# Shaping a minibinder against an ArsR family regulator

The starting design was a 75-residue helical minibinder against a bacterial transcriptional regulator of the ArsR family. All structures and binding effects here were computed, and would need confirming by experiment.

Target: MDAQHDNDFYREGAAKAAQWLRALANEHRLLVLCLLLEADEMSVGELQARIALSQSALSQHLARMREEGLIAFRREAQTLYYRIEHPEVARLMATLKTLFCPDKPPEETA

Starting design: PSLKEAKEQGATPEQLKALENHNRAQHRATVRLATMLFGRLIRRAREAGDIERARRLEMFFQAVLEADERQAAQQ

Structure prediction before any mutation:
Amino acid sequence: MDAQHDNDFYREGAAKAAQWLRALANEHRLLVLCLLLEADEMSVGELQARIALSQSALSQHLARMREEGLIAFRREAQTLYYRIEHPEVARLMATLKTLFCPDKPPEETA
Amino acid sequence: PSLKEAKEQGATPEQLKALENHNRAQHRATVRLATMLFGRLIRRAREAGDIERARRLEMFFQAVLEADERQAAQQ
Repeated sequence: MDAQHDNDFYREGAAKAAQWLRALANEHRLLVLCLLLEADEMSVGELQARIALSQSALSQHLARMREEGLIAFRREAQTLYYRIEHPEVARLMATLKTLFCPDKPPEETA
Repeated sequence: PSLKEAKEQGATPEQLKALENHNRAQHRATVRLATMLFGRLIRRAREAGDIERARRLEMFFQAVLEADERQAAQQ
């Protein structure tokens, strides 16, 4: 293992991870990601029904999270459906959920 | 905005201080989250006997902290 090569590899990933962790250090954004992990995808209306935020505040969080690469959306007719953008983000959220919210059985997410 | 941008926009000393406090709080929240996450991941790897994974996670955790410090200095 080349220490210089490993250092360069970790530097790029670490910068992205730091950006993601900074974006995640917010309780509402963590809740959005937990909901998307369980439901695969959700519309803004579905998210708003589960999160105590105004639509404008929720939209600001969603816009920032998309800018940071945490989530993406698809458009179907006049509705946007958000999902976690990368499998790595989904695995990170599953890990966080397991560490802090271990009580939900898997069958509830189906 | 960055401290530099706020100064260029004519921010008062009170506004600059508030921005500094906000940036420090955000940095501390980010470090706290990273520490909790990596601490748990490293512990799990050690409990599973995967010492090589634990060492790689330790190296990556340190790199993440260094990246966060650099990004925070740009604010």

The binder sat on its third and fourth helices. In helix 3, Leu33 lay against target Leu21, Leu24 and Ala25, and Leu37 against target Leu92 and Leu96. In helix 4, Phe60 covered target Tyr10, Gly13, Ala14 and Ala17, while Asp68 formed a salt bridge with target Arg22.

## The surface around target Arg22

Given Met59 to Val and Asp68 to Leu, the binder was predicted to bind better. Val59 kept the contact with target Tyr10. Leu68 traded the salt bridge for packing against target Ala18 and Arg22, whose long stem may suit a nonpolar partner. Both replacements were carried forward.

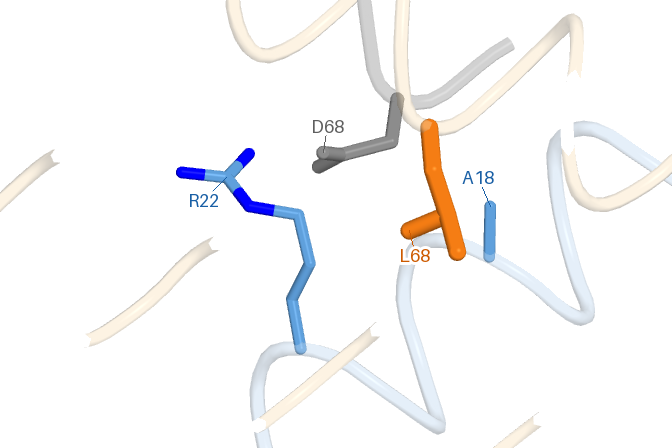
Asp68 to Leu beside target Ala18 and Arg22, with the old side chain gray, the new one orange and target residues blue. These views use one predicted model apiece and draw its polar contacts as dashes; the text follows the consensus of the predictions, so the two can differ.

With Thr30 to Gln, Arg55 to Glu and Val59 to Thr installed, the next mutant was a predicted inferior binder. Gln30 reached target Ala25 but left Leu21, and Thr59 let go of target Tyr10. Lost nonpolar packing plausibly contributed.

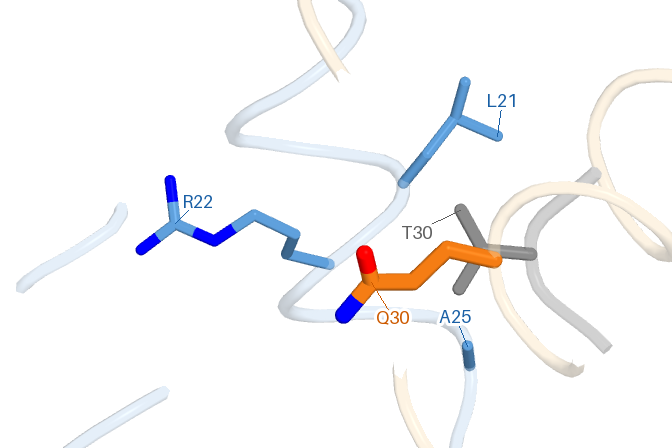
Thr30 to Gln with target Leu21, Arg22 and Ala25.

The verdict on Gln26 to His, Thr30 to Val, Arg40 to Phe and Leu68 to Ile was little predicted change. His26 still hydrogen-bonded to the backbone of target Arg22, and Val30, shaped like threonine, retained target Leu21. Phe40 added target Thr95, while Ile68 lost target Arg22. None was kept.

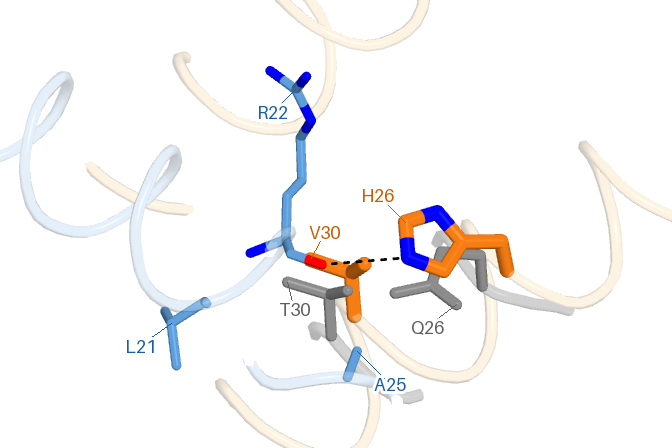
Thr30 to Val and Gln26 to His with target Leu21, Arg22 and Ala25.

Carrying Gln26 to Phe, Thr30 to Leu, Leu68 to Phe and Arg70 to Glu, the binder was severely impaired in predicted binding relative to the best design so far. It could not be placed reliably on the target. Enlarging several side chains around target Arg22 may have crowded the site.

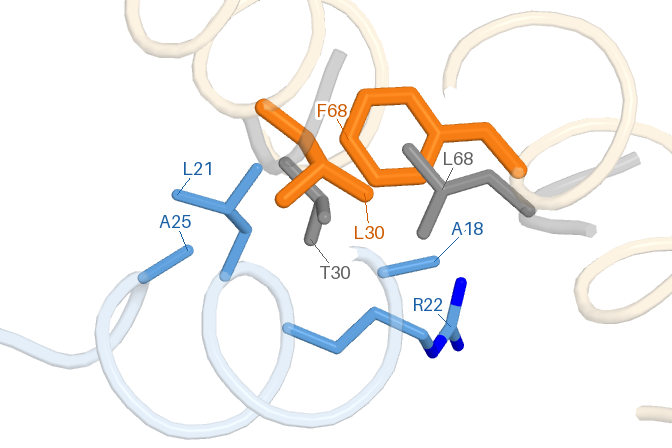
Thr30 to Leu and Leu68 to Phe with target Ala18, Leu21, Arg22 and Ala25.

## The hydrophobic face and its edges

With Leu37 to Ala, Arg40 to Met and Phe60 to Pro applied, modelled binding was reduced. Met40 added target Thr95, but Ala37 only grazed target Leu96, and Pro60 kept just target Tyr10 of its former partners. Both losses removed nonpolar surface, and proline may also have strained helix 4.

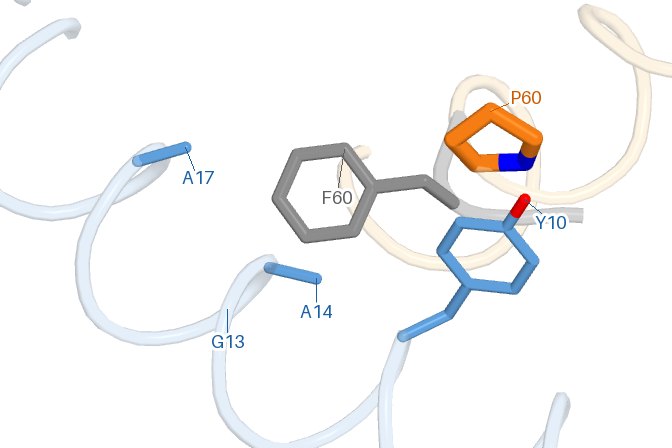
Phe60 to Pro with target Tyr10, Gly13, Ala14 and Ala17.

Predicted binding by the mutant with Leu37 to Met, Val64 to Ile and Gln75 to Met resembled that of the best design so far. Flexible Met37 kept target Leu92 and Leu96, exchanging Thr95 for Leu21 and Leu99. Ile64 shifted from target Ala18 toward Ala17 and Leu21. These conservative swaps were not retained.

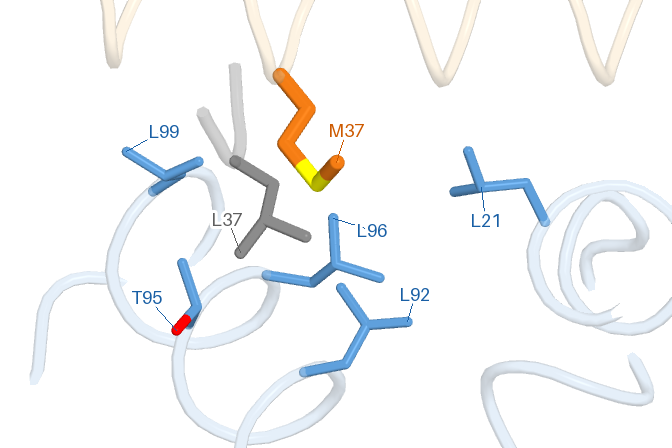
Leu37 to Met with target Leu21, Leu92, Thr95, Leu96 and Leu99.

Given Ala29 to Leu, Ala63 to Asp, Gln71 to Glu and Gln75 to Tyr, the binder was expected to bind far worse. No dependable complex emerged. Gln71 had hydrogen-bonded to the backbone of target Ala15, and glutamate, lacking an amide donor, may have been unable to do so.

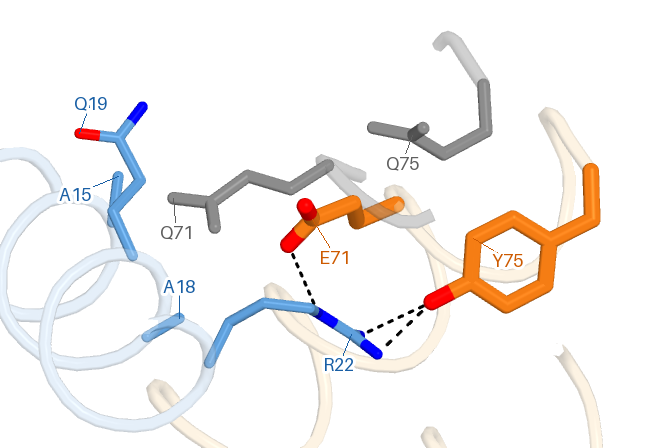
Gln71 to Glu and Gln75 to Tyr with target Ala15, Ala18, Gln19 and Arg22.

With Gln26 to Glu, Leu33 to Phe, Phe60 to Tyr and Ala63 to Gly installed, the mutant was a roughly equivalent binder by prediction. Phe33 kept leucine's partners, and Glu26 swapped its backbone hydrogen bonds for a salt bridge with target Arg64. Tyr60 hydrogen-bonded to the backbone of target Gly13 but left Tyr10 and Ala17. Gains and losses perhaps cancelled, and nothing was kept.

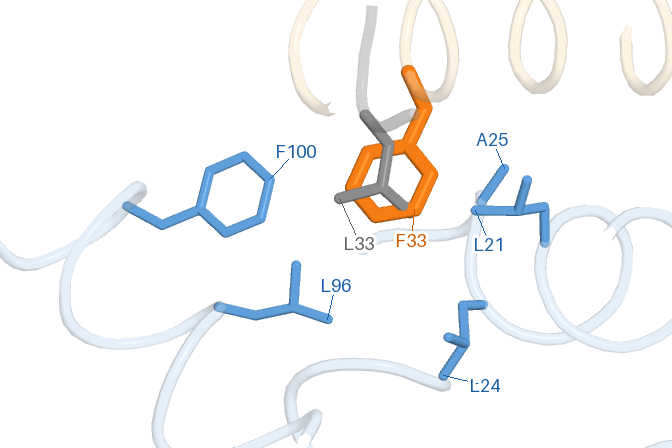
Leu33 to Phe with target Leu21, Leu24, Ala25, Leu96 and Phe100.

The result of Leu33 to Lys, Val64 to Thr and Ala67 to Ile was much poorer predicted binding, with no trustworthy placement. Leu33 had nestled among target Leu21, Leu24 and Leu96, where burying a charge would probably be costly. Thr64 also brought polarity to a position facing target Ala14 and Ala18.

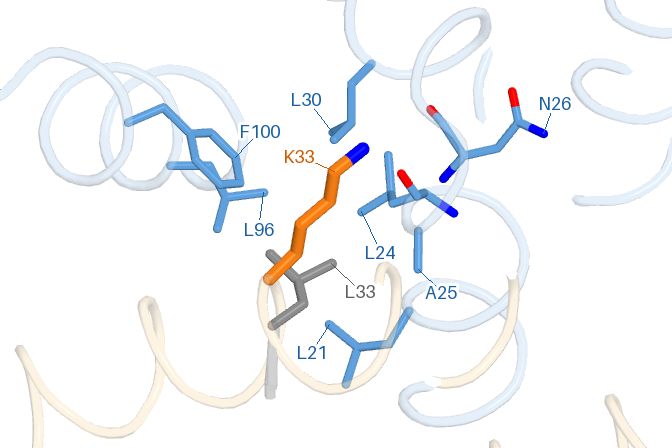
Leu33 to Lys, laid onto the earlier design's pose, with target Leu21, Leu24, Leu96 and Phe100.

Carrying Thr30 to Tyr, Leu37 to Phe and Leu68 to Ile, the binder was greatly impaired in modelled binding, and its position was uncertain. Ile68 had been tolerated before, so suspicion fell on the aromatic rings, which may have been too bulky beside target Leu21 and Leu96.

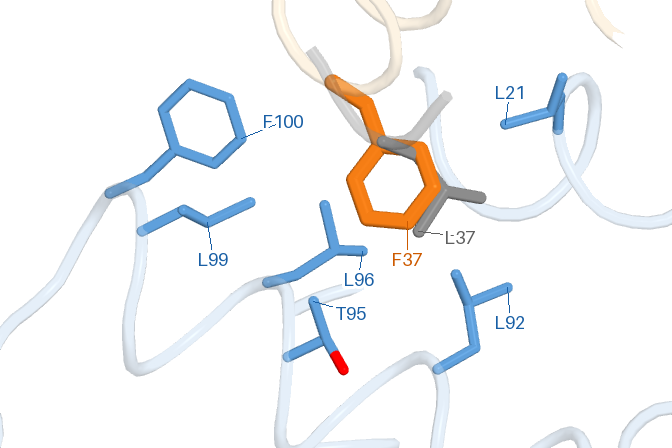
Leu37 to Phe with target Leu21, Leu92, Thr95 and Leu96.

## Position 26 and the faces of helices 3 and 4

With Arg24 to Pro, Gln26 to Tyr and Ala63 to Leu applied, predicted binding was enhanced. Tyr26 kept the hydrogen bond to the backbone of target Arg22, lay against Arg22 and Ala25, and hydrogen-bonded to target Arg29. Leu63 met target Tyr10 and Arg11.

Pro24 made no lasting contact, yet helix 2 now joined the interface: Pro13 met target Ala63, Lys17 met target Arg64, and Glu20 formed a salt bridge with target Arg29. Proline may have repositioned that helix, though its effect was not isolated. This mutant became the best design so far.

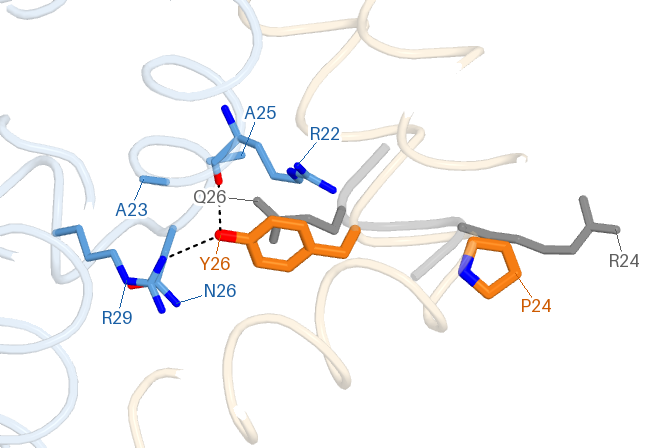
Gln26 to Tyr and Arg24 to Pro with target Arg22, Ala25, Asn26 and Arg29.

Predicted binding by the mutant with Leu33 to Phe, Arg56 to Glu and Glu66 to Leu trailed far behind the best design so far. Phe33 lost target Ala25 and Phe100, and Tyr26 lost its bond to target Arg29. Phe33 had been tolerated earlier, and the other positions had little or no target contact, so the contacts did not fully explain the drop.

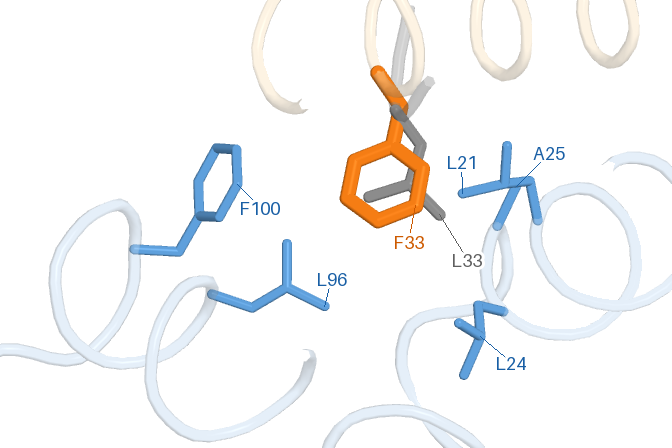
Leu33 to Phe with target Leu21, Leu24, Ala25, Leu96 and Phe100.

## Helices 1 and 2 and the neighbouring surfaces

Given Lys7 to Glu, Pro13 to Arg, Ala29 to Arg and Leu63 to Ala, the binder was predicted to bind better. Glu7, at a formerly idle position, hydrogen-bonded to target Asn26 and rested on target His61. Arg13 lay along target Ala63 and Arg64, formed a salt bridge with Glu67, and made a backbone hydrogen bond to Gln60. Binder Arg29 and Ala63 only brushed the target, so the new polar contacts seemed the likelier cause. All four replacements were carried forward.

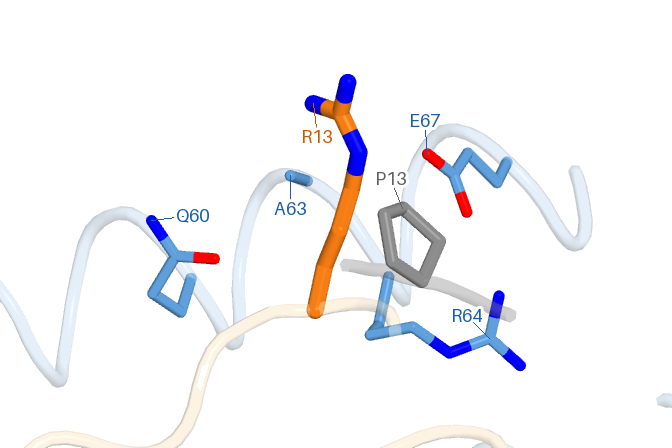
Pro13 to Arg with target Gln60, Ala63, Arg64 and Glu67.

With Glu20 to Gly, Leu41 to Phe and Ala63 to Gly installed, the mutant was a far inferior binder by prediction, without a credible bound arrangement. Glu20 had formed salt bridges with target Arg29 and Arg64. Glycine could supply neither and may have loosened helix 2, although Phe41, replacing a contact with target Thr95, could also have contributed.

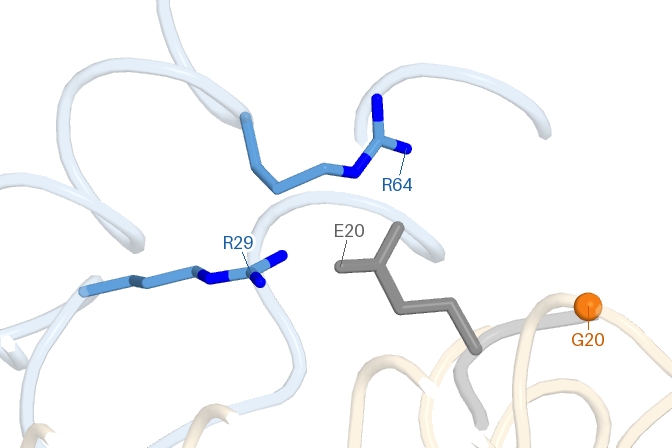
Glu20 to Gly, laid onto the earlier design's pose, with target Arg29 and Arg64.

The verdict on Glu20 to Asn, Leu33 to Ile and Leu37 to Ile was much poorer computed binding. Shorter, neutral Asn20 lost the salt bridges. Ile33 retained only target Ala25, and Ile37 left target Thr95. Isoleucine branches nearer the backbone than leucine, which may have spoiled the fit.

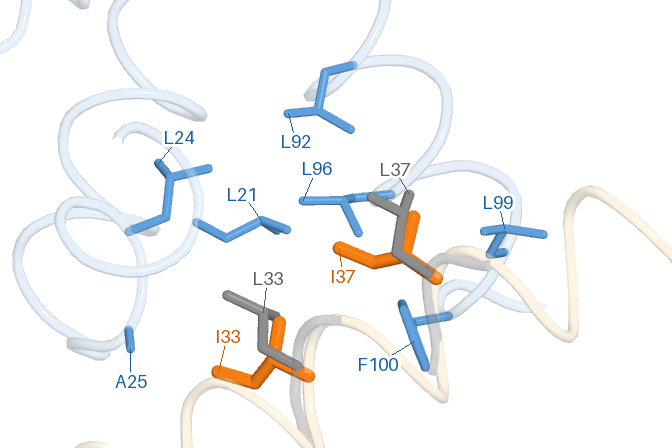
Leu33 to Ile and Leu37 to Ile with target Leu21, Leu24, Ala25, Leu92 and Leu96.

Carrying Lys17 to Tyr and Arg44 to Ile, the binder was heavily impaired in predicted binding. Tyr17 still lay against target Arg64, but neighbouring Leu16 lost target Gln60, His61 and Arg64, suggesting that helix 2 had shifted. Ile44 gave up only a glancing contact with target Thr95.

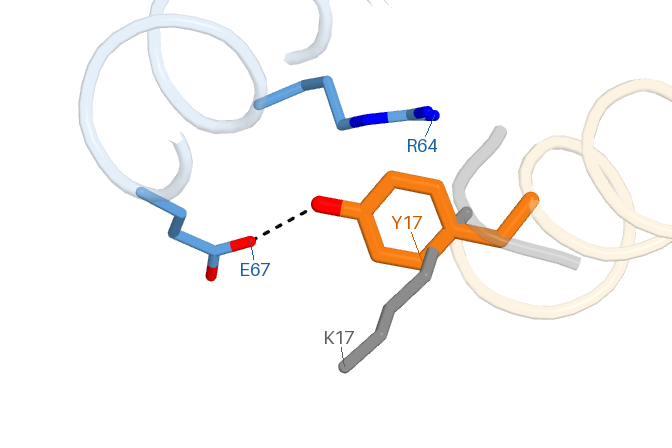
Lys17 to Tyr with target Arg64 and Glu67.

With Leu3 to Gly and Ala63 to Leu applied, modelled binding was roughly maintained. Position 3 stayed clear of the target, while Leu63 regained target Tyr10 and Arg11. That extra packing apparently added little, and neither replacement was kept.

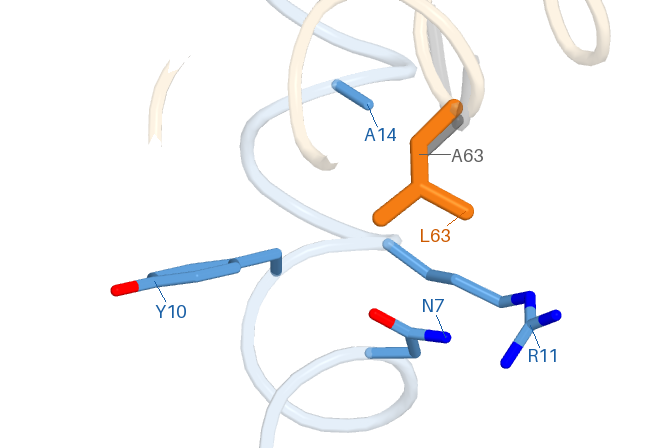
Ala63 to Leu with target Asn7, Tyr10, Arg11 and Ala14.

Predicted binding by the mutant with Leu3 to Ile, Leu37 to Ala and Leu41 to Phe fell far below the best design so far. Ala37 lost target Leu92 and Thr95. Phe41 touched both but apparently could not compensate, and Leu16 again lost its target contacts.

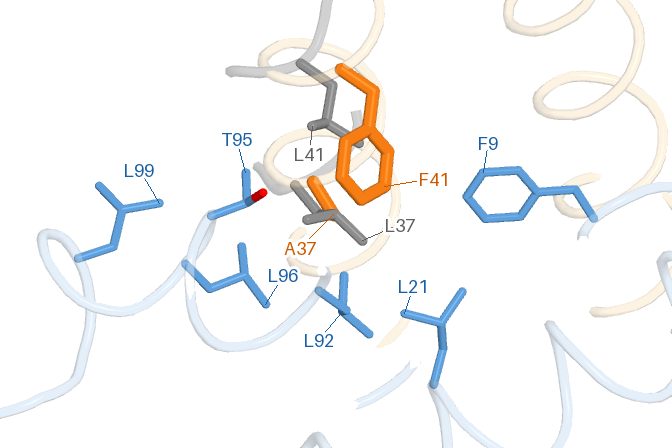
Leu37 to Ala and Leu41 to Phe with target Leu21, Leu92, Thr95 and Leu96.

## The whole interface

The best design overall combined Lys7 to Glu, Pro13 to Arg, Arg24 to Pro, Gln26 to Tyr, Ala29 to Arg, Met59 to Val and Asp68 to Leu. It was predicted to bind far better than the start, through a confidently modelled interface.

Final design: PSLKEAEEQGATREQLKALENHNPAYHRRTVRLATMLFGRLIRRAREAGDIERARRLEVFFQAVLEALERQAAQQ

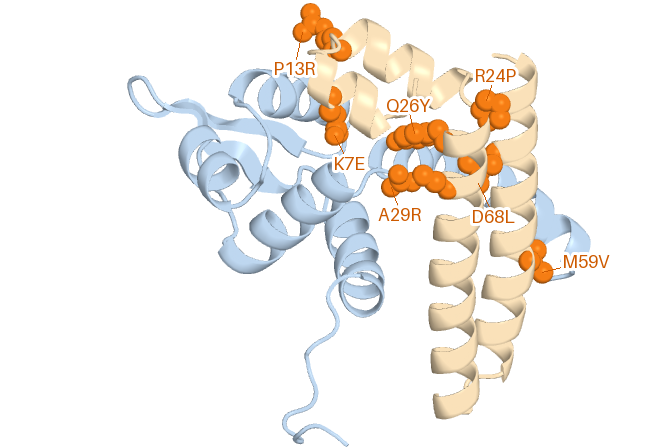
The final complex, with the target pale blue, the binder pale orange and side chains differing from the start as orange spheres.

Because replacements came in groups, individual preferences remained inferences. The predictions favored a nonpolar centre, with binder Leu33 and Leu37 against the target's leucines, Phe60 over target Gly13 and Ala14, and Val64 and Leu68 near target Ala18. Position 30 suited compact threonine or valine, and position 37 tolerated methionine.

At the rim, they favored binder Tyr26 beside target Arg22, Gln71 at the backbone of target Ala15, and Glu7 near target Asn26. Helix 2 supplied complementary charges, with Arg13 facing target Glu67 and Glu20 between target Arg29 and Arg64, alongside packing by Leu16 and Lys17.

The predictions argued against charge at binder position 33, isoleucine at 33 and 37, alanine at 37, proline at 60, aromatic bulk at 30, 37 or 41, and removing the acid at 20.